The target was the Secretion system C-terminal sorting domain-containing protein from bacteria.

Target sequence: MLYLDDMQTDIVVPVNEETNKLPNKFLLSQNYPNPFNPTTTIKYTIQTPLNHPFAKRGNTRGIPISLKVYDVLGREVATLVNKKQKPGAYKVEFNASNLPSGVYLYKLKAGSFVQVKKMILLK

Starting nanobody sequence: EVQLVESGGGLVQPGGSLRLSCAASGFPFFLYPMSWVRQAPGKGLEWVATISESGGSTDYVDSVKGRFTISRDNAKKSLYLQMNSLRAEDTAVYYCAAGAYESSLKDEYYVYRGQGTLVTVSS

All structures and outcomes described here reflect a computational prediction of the interface, and none was measured in the laboratory.

## Mutant 1

With A100L and Y101W in CDR3, the nanobody ranked worse than the starting design, which remained the reference. Binder Ala100 had grazed target Ser112, while Tyr101 lay against Ser112 and Val114. The mutant could not be placed reliably. The larger side chains may have crowded this site, although their effects were not separated.

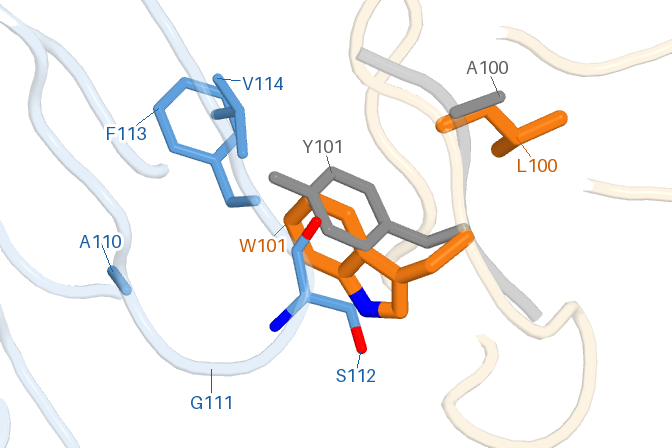
A100L and Y101W laid onto the reference pose near target Ser112 and Val114, with old side chains in gray, new ones in orange and target residues in blue. Dashes in these pictures mark polar contacts in a single prediction; some don't hold up in repeat predictions, and the text doesn't count them.

## Mutant 2

Combining Y32E in CDR1 with Y101R in CDR3 underperformed the reference in silico. Binder Tyr32 had covered target Val114, Gln115 and Val116 and hydrogen-bonded to the Val116 backbone, and Tyr101 had also touched Val114. No dependable pose remained, plausibly because charged groups were poor replacements for rings resting on valines.

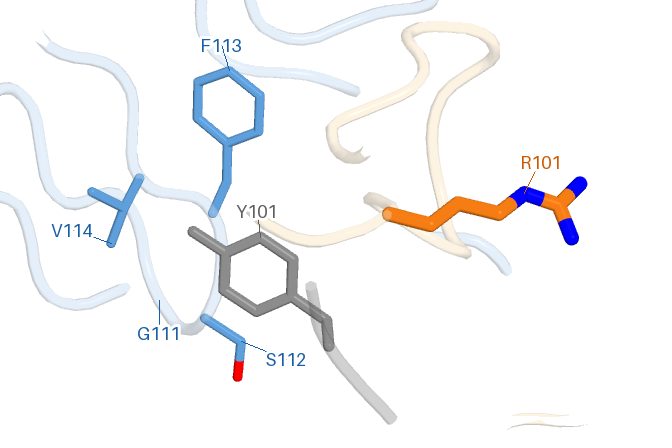
Y101R laid onto the reference pose beside target Ser112 and Val114.

## Mutant 3

E53A in CDR2, together with A100I and Y109L in CDR3, was predicted to bind worse. The substitutions removed the salt bridge from binder Glu53 to target Lys107, added bulk beside target Ser112, and replaced a tyrosine that had contacted target Phe26, Gln47 and Leu50. Any of these could have left the pose uncertain.

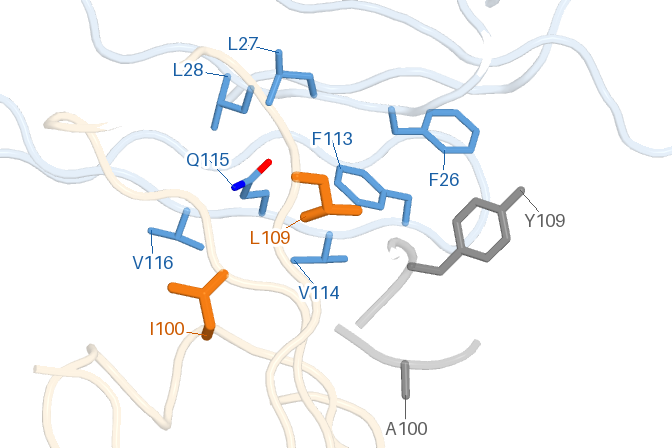
Y109L and A100I laid onto the reference pose, with target Phe26, Phe113 and Val114.

## Mutant 4

The CDR3 substitutions A100S, E102D and Y109Q ranked better and gave a new reference. Binder Ser100 formed a hydrogen bond to the backbone of target Ser112, and Asp102 brushed the same residue, whereas Glu102 had lacked a consistent partner. Gln109 kept the contact with target Phe26 but exchanged Gln47 and Leu50 for Ser112 and Phe113. The pose shifted, separating binder Val111 from target Gln115. Closer engagement around Ser112 may have outweighed the losses, but no single substitution could be credited.

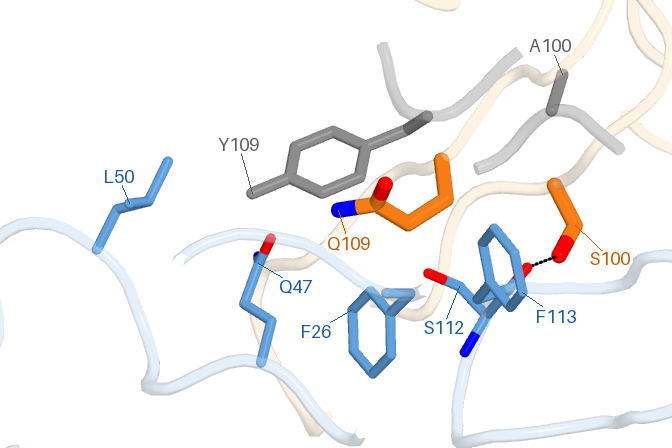
Y109Q and A100S with target Phe26, Gln47, Ser112 and Phe113.

## Mutant 5

Y32A and P33S in CDR1 were predicted to diminish binding sharply. Both original residues had rested on target Val114, and the mutant had no well-defined pose. Alanine could supply neither the tyrosine's broad surface nor its hydrogen bond to target Val116, and serine may have loosened a loop that proline had stiffened.

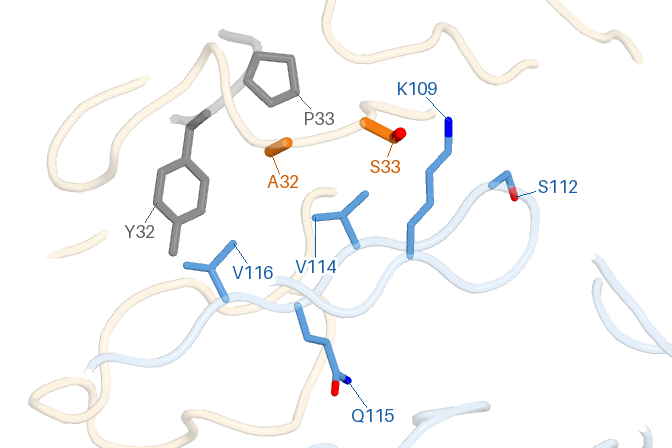
Y32A and P33S beside target Val114, Gln115 and Val116.

## Mutant 6

The CDR3 pair D107E and E108L outperformed the reference in silico by a wide margin and was carried forward. Binder Asp107 had hydrogen-bonded to target Ser112, whereas the longer Glu107 formed a salt bridge with target Lys25. Leu108 had no persistent contact, where Glu108 had skimmed Ser112. As the pose moved, binder Asp102 settled against target Ser112 and Gln109 gained a hydrogen bond to the backbone of target Phe113. The benefit may therefore have come from the loop's overall fit as well as the new charge pair.

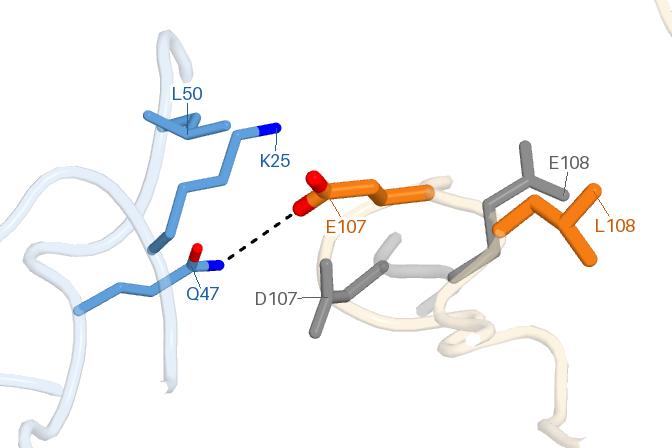
D107E and E108L near target Lys25, Gln47 and Leu50, with the old binder laid onto the new pose.

## Mutant 7

A mutant carrying E53Q in CDR2 and Y101F in CDR3 ranked far worse. Glutamine lacked the charge that had paired binder Glu53 with target Lys107, and phenylalanine removed the hydroxyl from a residue now only marginally touching target Ser112. No reliable pose emerged. The lost salt bridge seemed the likelier cause, though it was not tested alone.

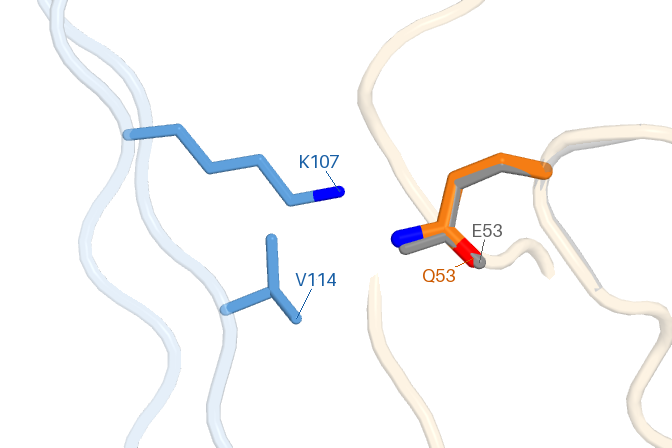
E53Q laid onto the reference pose beside target Lys107 and Val114.

## Mutant 8

Pairing E53Q with L105H in CDR3 was expected to hurt considerably. Besides losing the charge opposite target Lys107, the binder exchanged a leucine lying against target Pro49 for a more polar histidine, and its placement became uncertain. The recurrence of E53Q strengthened the case for an acid at position 53 without excluding a cost from histidine.

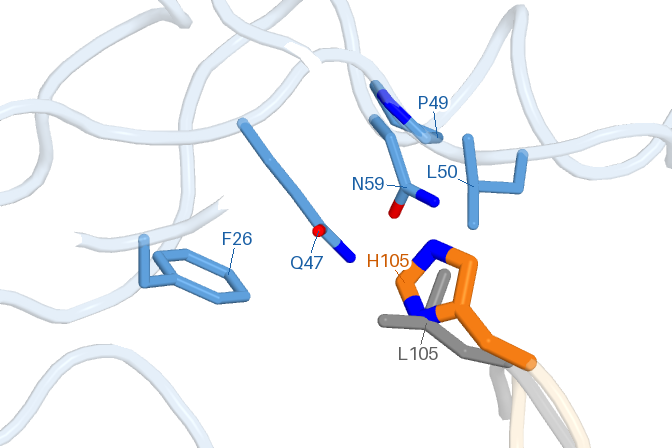
L105H laid onto the reference pose near target Pro49 and Leu50.

## Mutant 9

E107K and Q109R in CDR3 were predicted to bind much worse than the reference. Charge reversal abolished the salt bridge to target Lys25 and left binder Lys107 without a stable partner. Arg109 contacted target Phe26 and Phe113 but traded the hydrogen bond to the Phe113 backbone for one to Gln47. An extra salt bridge in the shifted pose, from binder Glu53 to target Lys109, did not compensate. Added positive charge probably suited this lysine-bearing surface poorly.

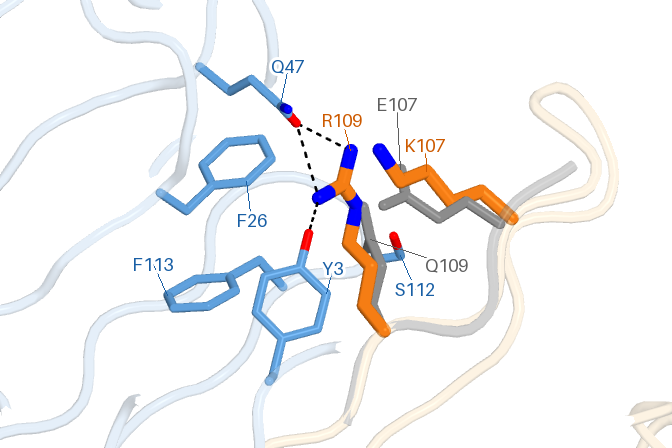
Q109R and E107K near target Phe26, Gln47 and Phe113, with the old binder laid onto the new pose.

## Mutant 10

S100A and Q109L in CDR3 were predicted to boost binding, and this mutant became the reference. Binder Leu109 nestled against target Phe26, Ser112 and Phe113, while Ala100 only grazed Ser112. The hydrogen bonds from both replaced side chains to the target backbone disappeared, and the pose shifted, parting binder Glu107 from target Lys25. Nonpolar packing against the phenylalanines may have more than repaid these losses. Leu109 had also appeared in mutant 3, suggesting that the accompanying substitutions or the different loop context accounted for that result.

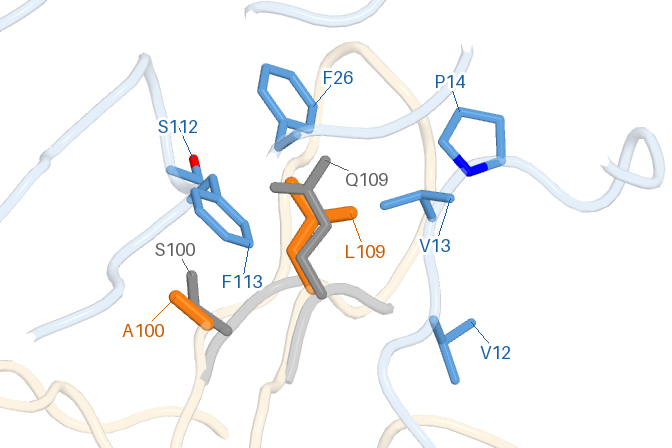
Q109L and S100A near target Phe26, Ser112 and Phe113, with the old binder laid onto the new pose.

## Mutant 11

E53W in CDR2, combined with Y110R and V111S in CDR3, underperformed markedly in silico. Tryptophan put a bulky neutral ring in place of the acid facing target Lys107, and serine replaced a valine seated against target Phe113 and Gln115. Binder Tyr110 had made no lasting contact. The complex could not be modelled with confidence, consistent with losing both charge pairing and nonpolar surface.

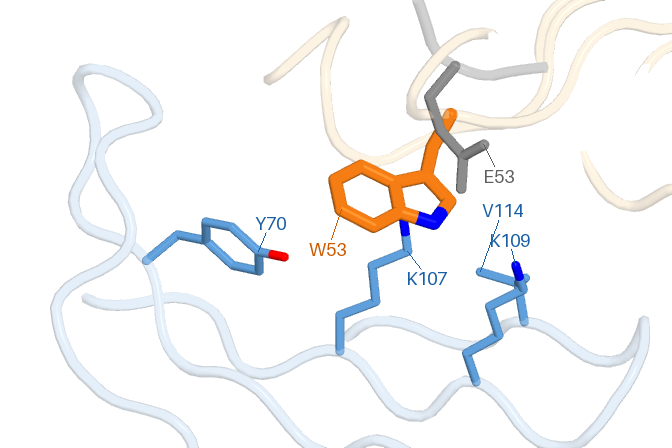
E53W with target Tyr70, Lys107, Lys109 and Val114.

## Mutant 12

Y32L, E53D and V111A, one in each CDR, together ranked far worse. Leucine could not reproduce the tyrosine's hydrogen bond to target Val116, aspartate had less reach toward target Lys107, and alanine offered less surface to target Phe113 and Gln115. No convincing pose was found. Side-chain length may have mattered even where charge or hydrophobicity was preserved.

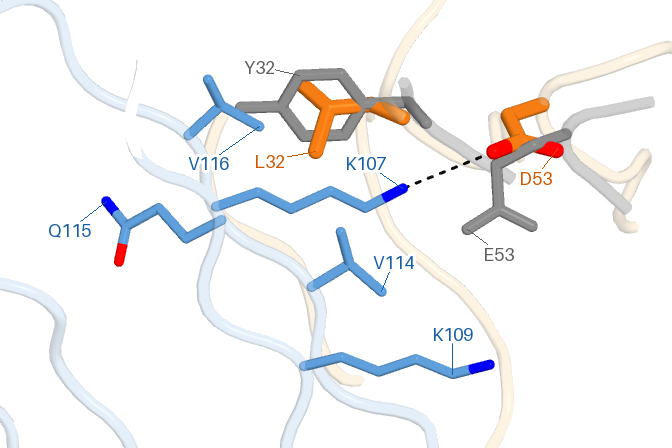
Y32L and E53D beside target Lys107, Val114 and Val116.

## Mutant 13

The CDR3 substitutions Y110L and V111P were expected to hurt substantially. Binder Pro111 met target Gln8 instead of Phe113 and Gln115, and Leu110 lightly touched target Thr9. In the altered pose, binder Leu31 no longer packed against target Lys107, and Tyr32 lost both its Gln115 contact and its hydrogen bond to Val116. Although binder Glu53 gained a salt bridge to target Lys109, the disturbance appeared to have spread to CDR1, perhaps because proline constrained the backbone.

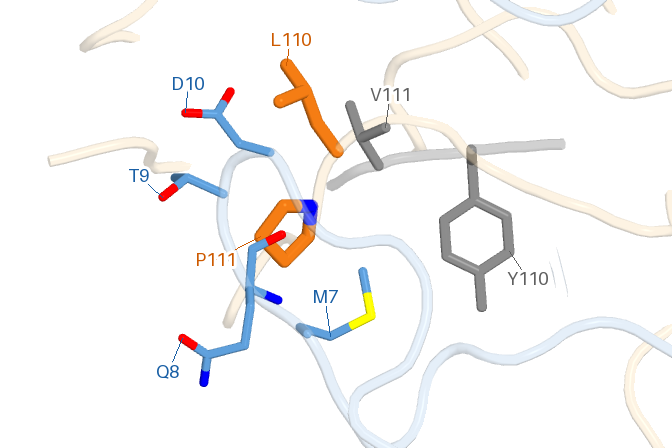
V111P and Y110L near target Gln8 and Thr9, with the old binder laid onto the new pose.

## Mutant 14

P33I in CDR1 and V111I in CDR3 were predicted to diminish binding greatly. Binder Pro33 had contacted target Val114, and Val111 had contacted Phe113 and Gln115. Both replacements were nonpolar, yet the pose became unreliable. Crowding or lost loop rigidity was possible, but the contacts did not establish a cause.

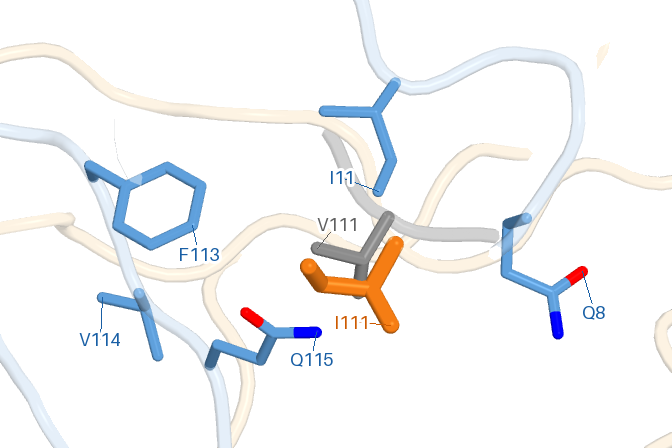
V111I laid onto the reference pose beside target Phe113 and Gln115.

## Mutant 15

With Y32K in CDR1 and L108A and Y112S in CDR3, the nanobody ranked far worse. Binder Leu108 and Tyr112 had no regular target partners, so the absence of a clear pose most plausibly reflected removal of the Tyr32 ring from target Val114, Gln115 and Val116. Indirect effects on CDR3 shape could not be excluded.

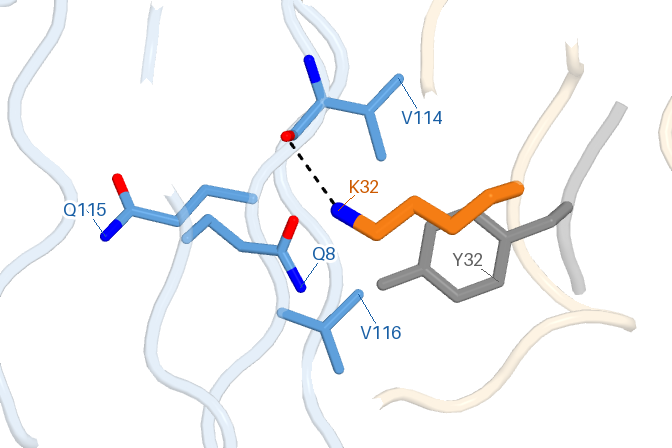
Y32K with target Val114, Gln115 and Val116.

## The resulting design

Mutant 10 was the best design overall and ranked far better than the start, with a confidently predicted interface. It carried E102D, D107E, E108L and Y109L, position 100 having returned to alanine.

Final sequence: EVQLVESGGGLVQPGGSLRLSCAASGFPFFLYPMSWVRQAPGKGLEWVATISESGGSTDYVDSVKGRFTISRDNAKKSLYLQMNSLRAEDTAVYYCAAGAYDSSLKELLYVYRGQGTLVTVSS

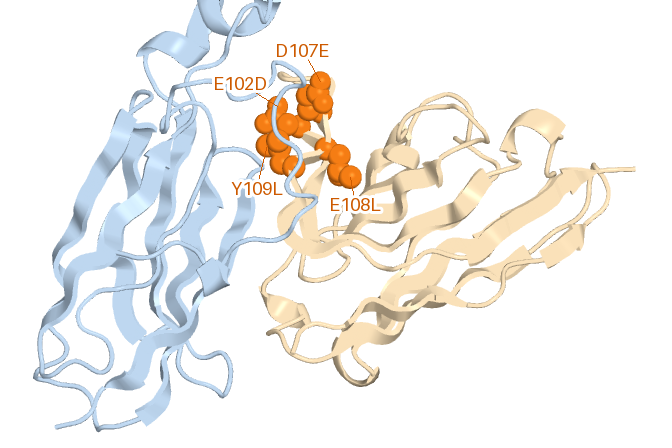
The whole final complex, with the target in pale blue, the binder in pale orange and side chains that differ from the start as orange spheres.

The predictions favored a binder that covered the target's strands with nonpolar and aromatic CDR1 residues. Binder Pro28 and Leu31 lay against target Leu105 and Val116, Pro33 rested on Val114, and Tyr32 combined packing with a hydrogen bond to the Val116 backbone. In CDR2, they favored glutamate at position 53, opposite target Lys107. In CDR3, the preferred combination placed leucine at 109 against target Phe26 and Phe113, valine at 111 against Phe113 and Gln115, leucine at 105 against Pro49, and a small residue at 100 and aspartate at 102 beside Ser112.

The predictions disfavored mutants that replaced binder Tyr32, Pro33, Glu53 or Val111, put a bulky residue at 100, or added positive charge to CDR3, although each of these changes was tested only alongside others. Individual polar contacts from CDR3 appeared negotiable, provided that the nonpolar packing and the salt bridge to target Lys107 were preserved.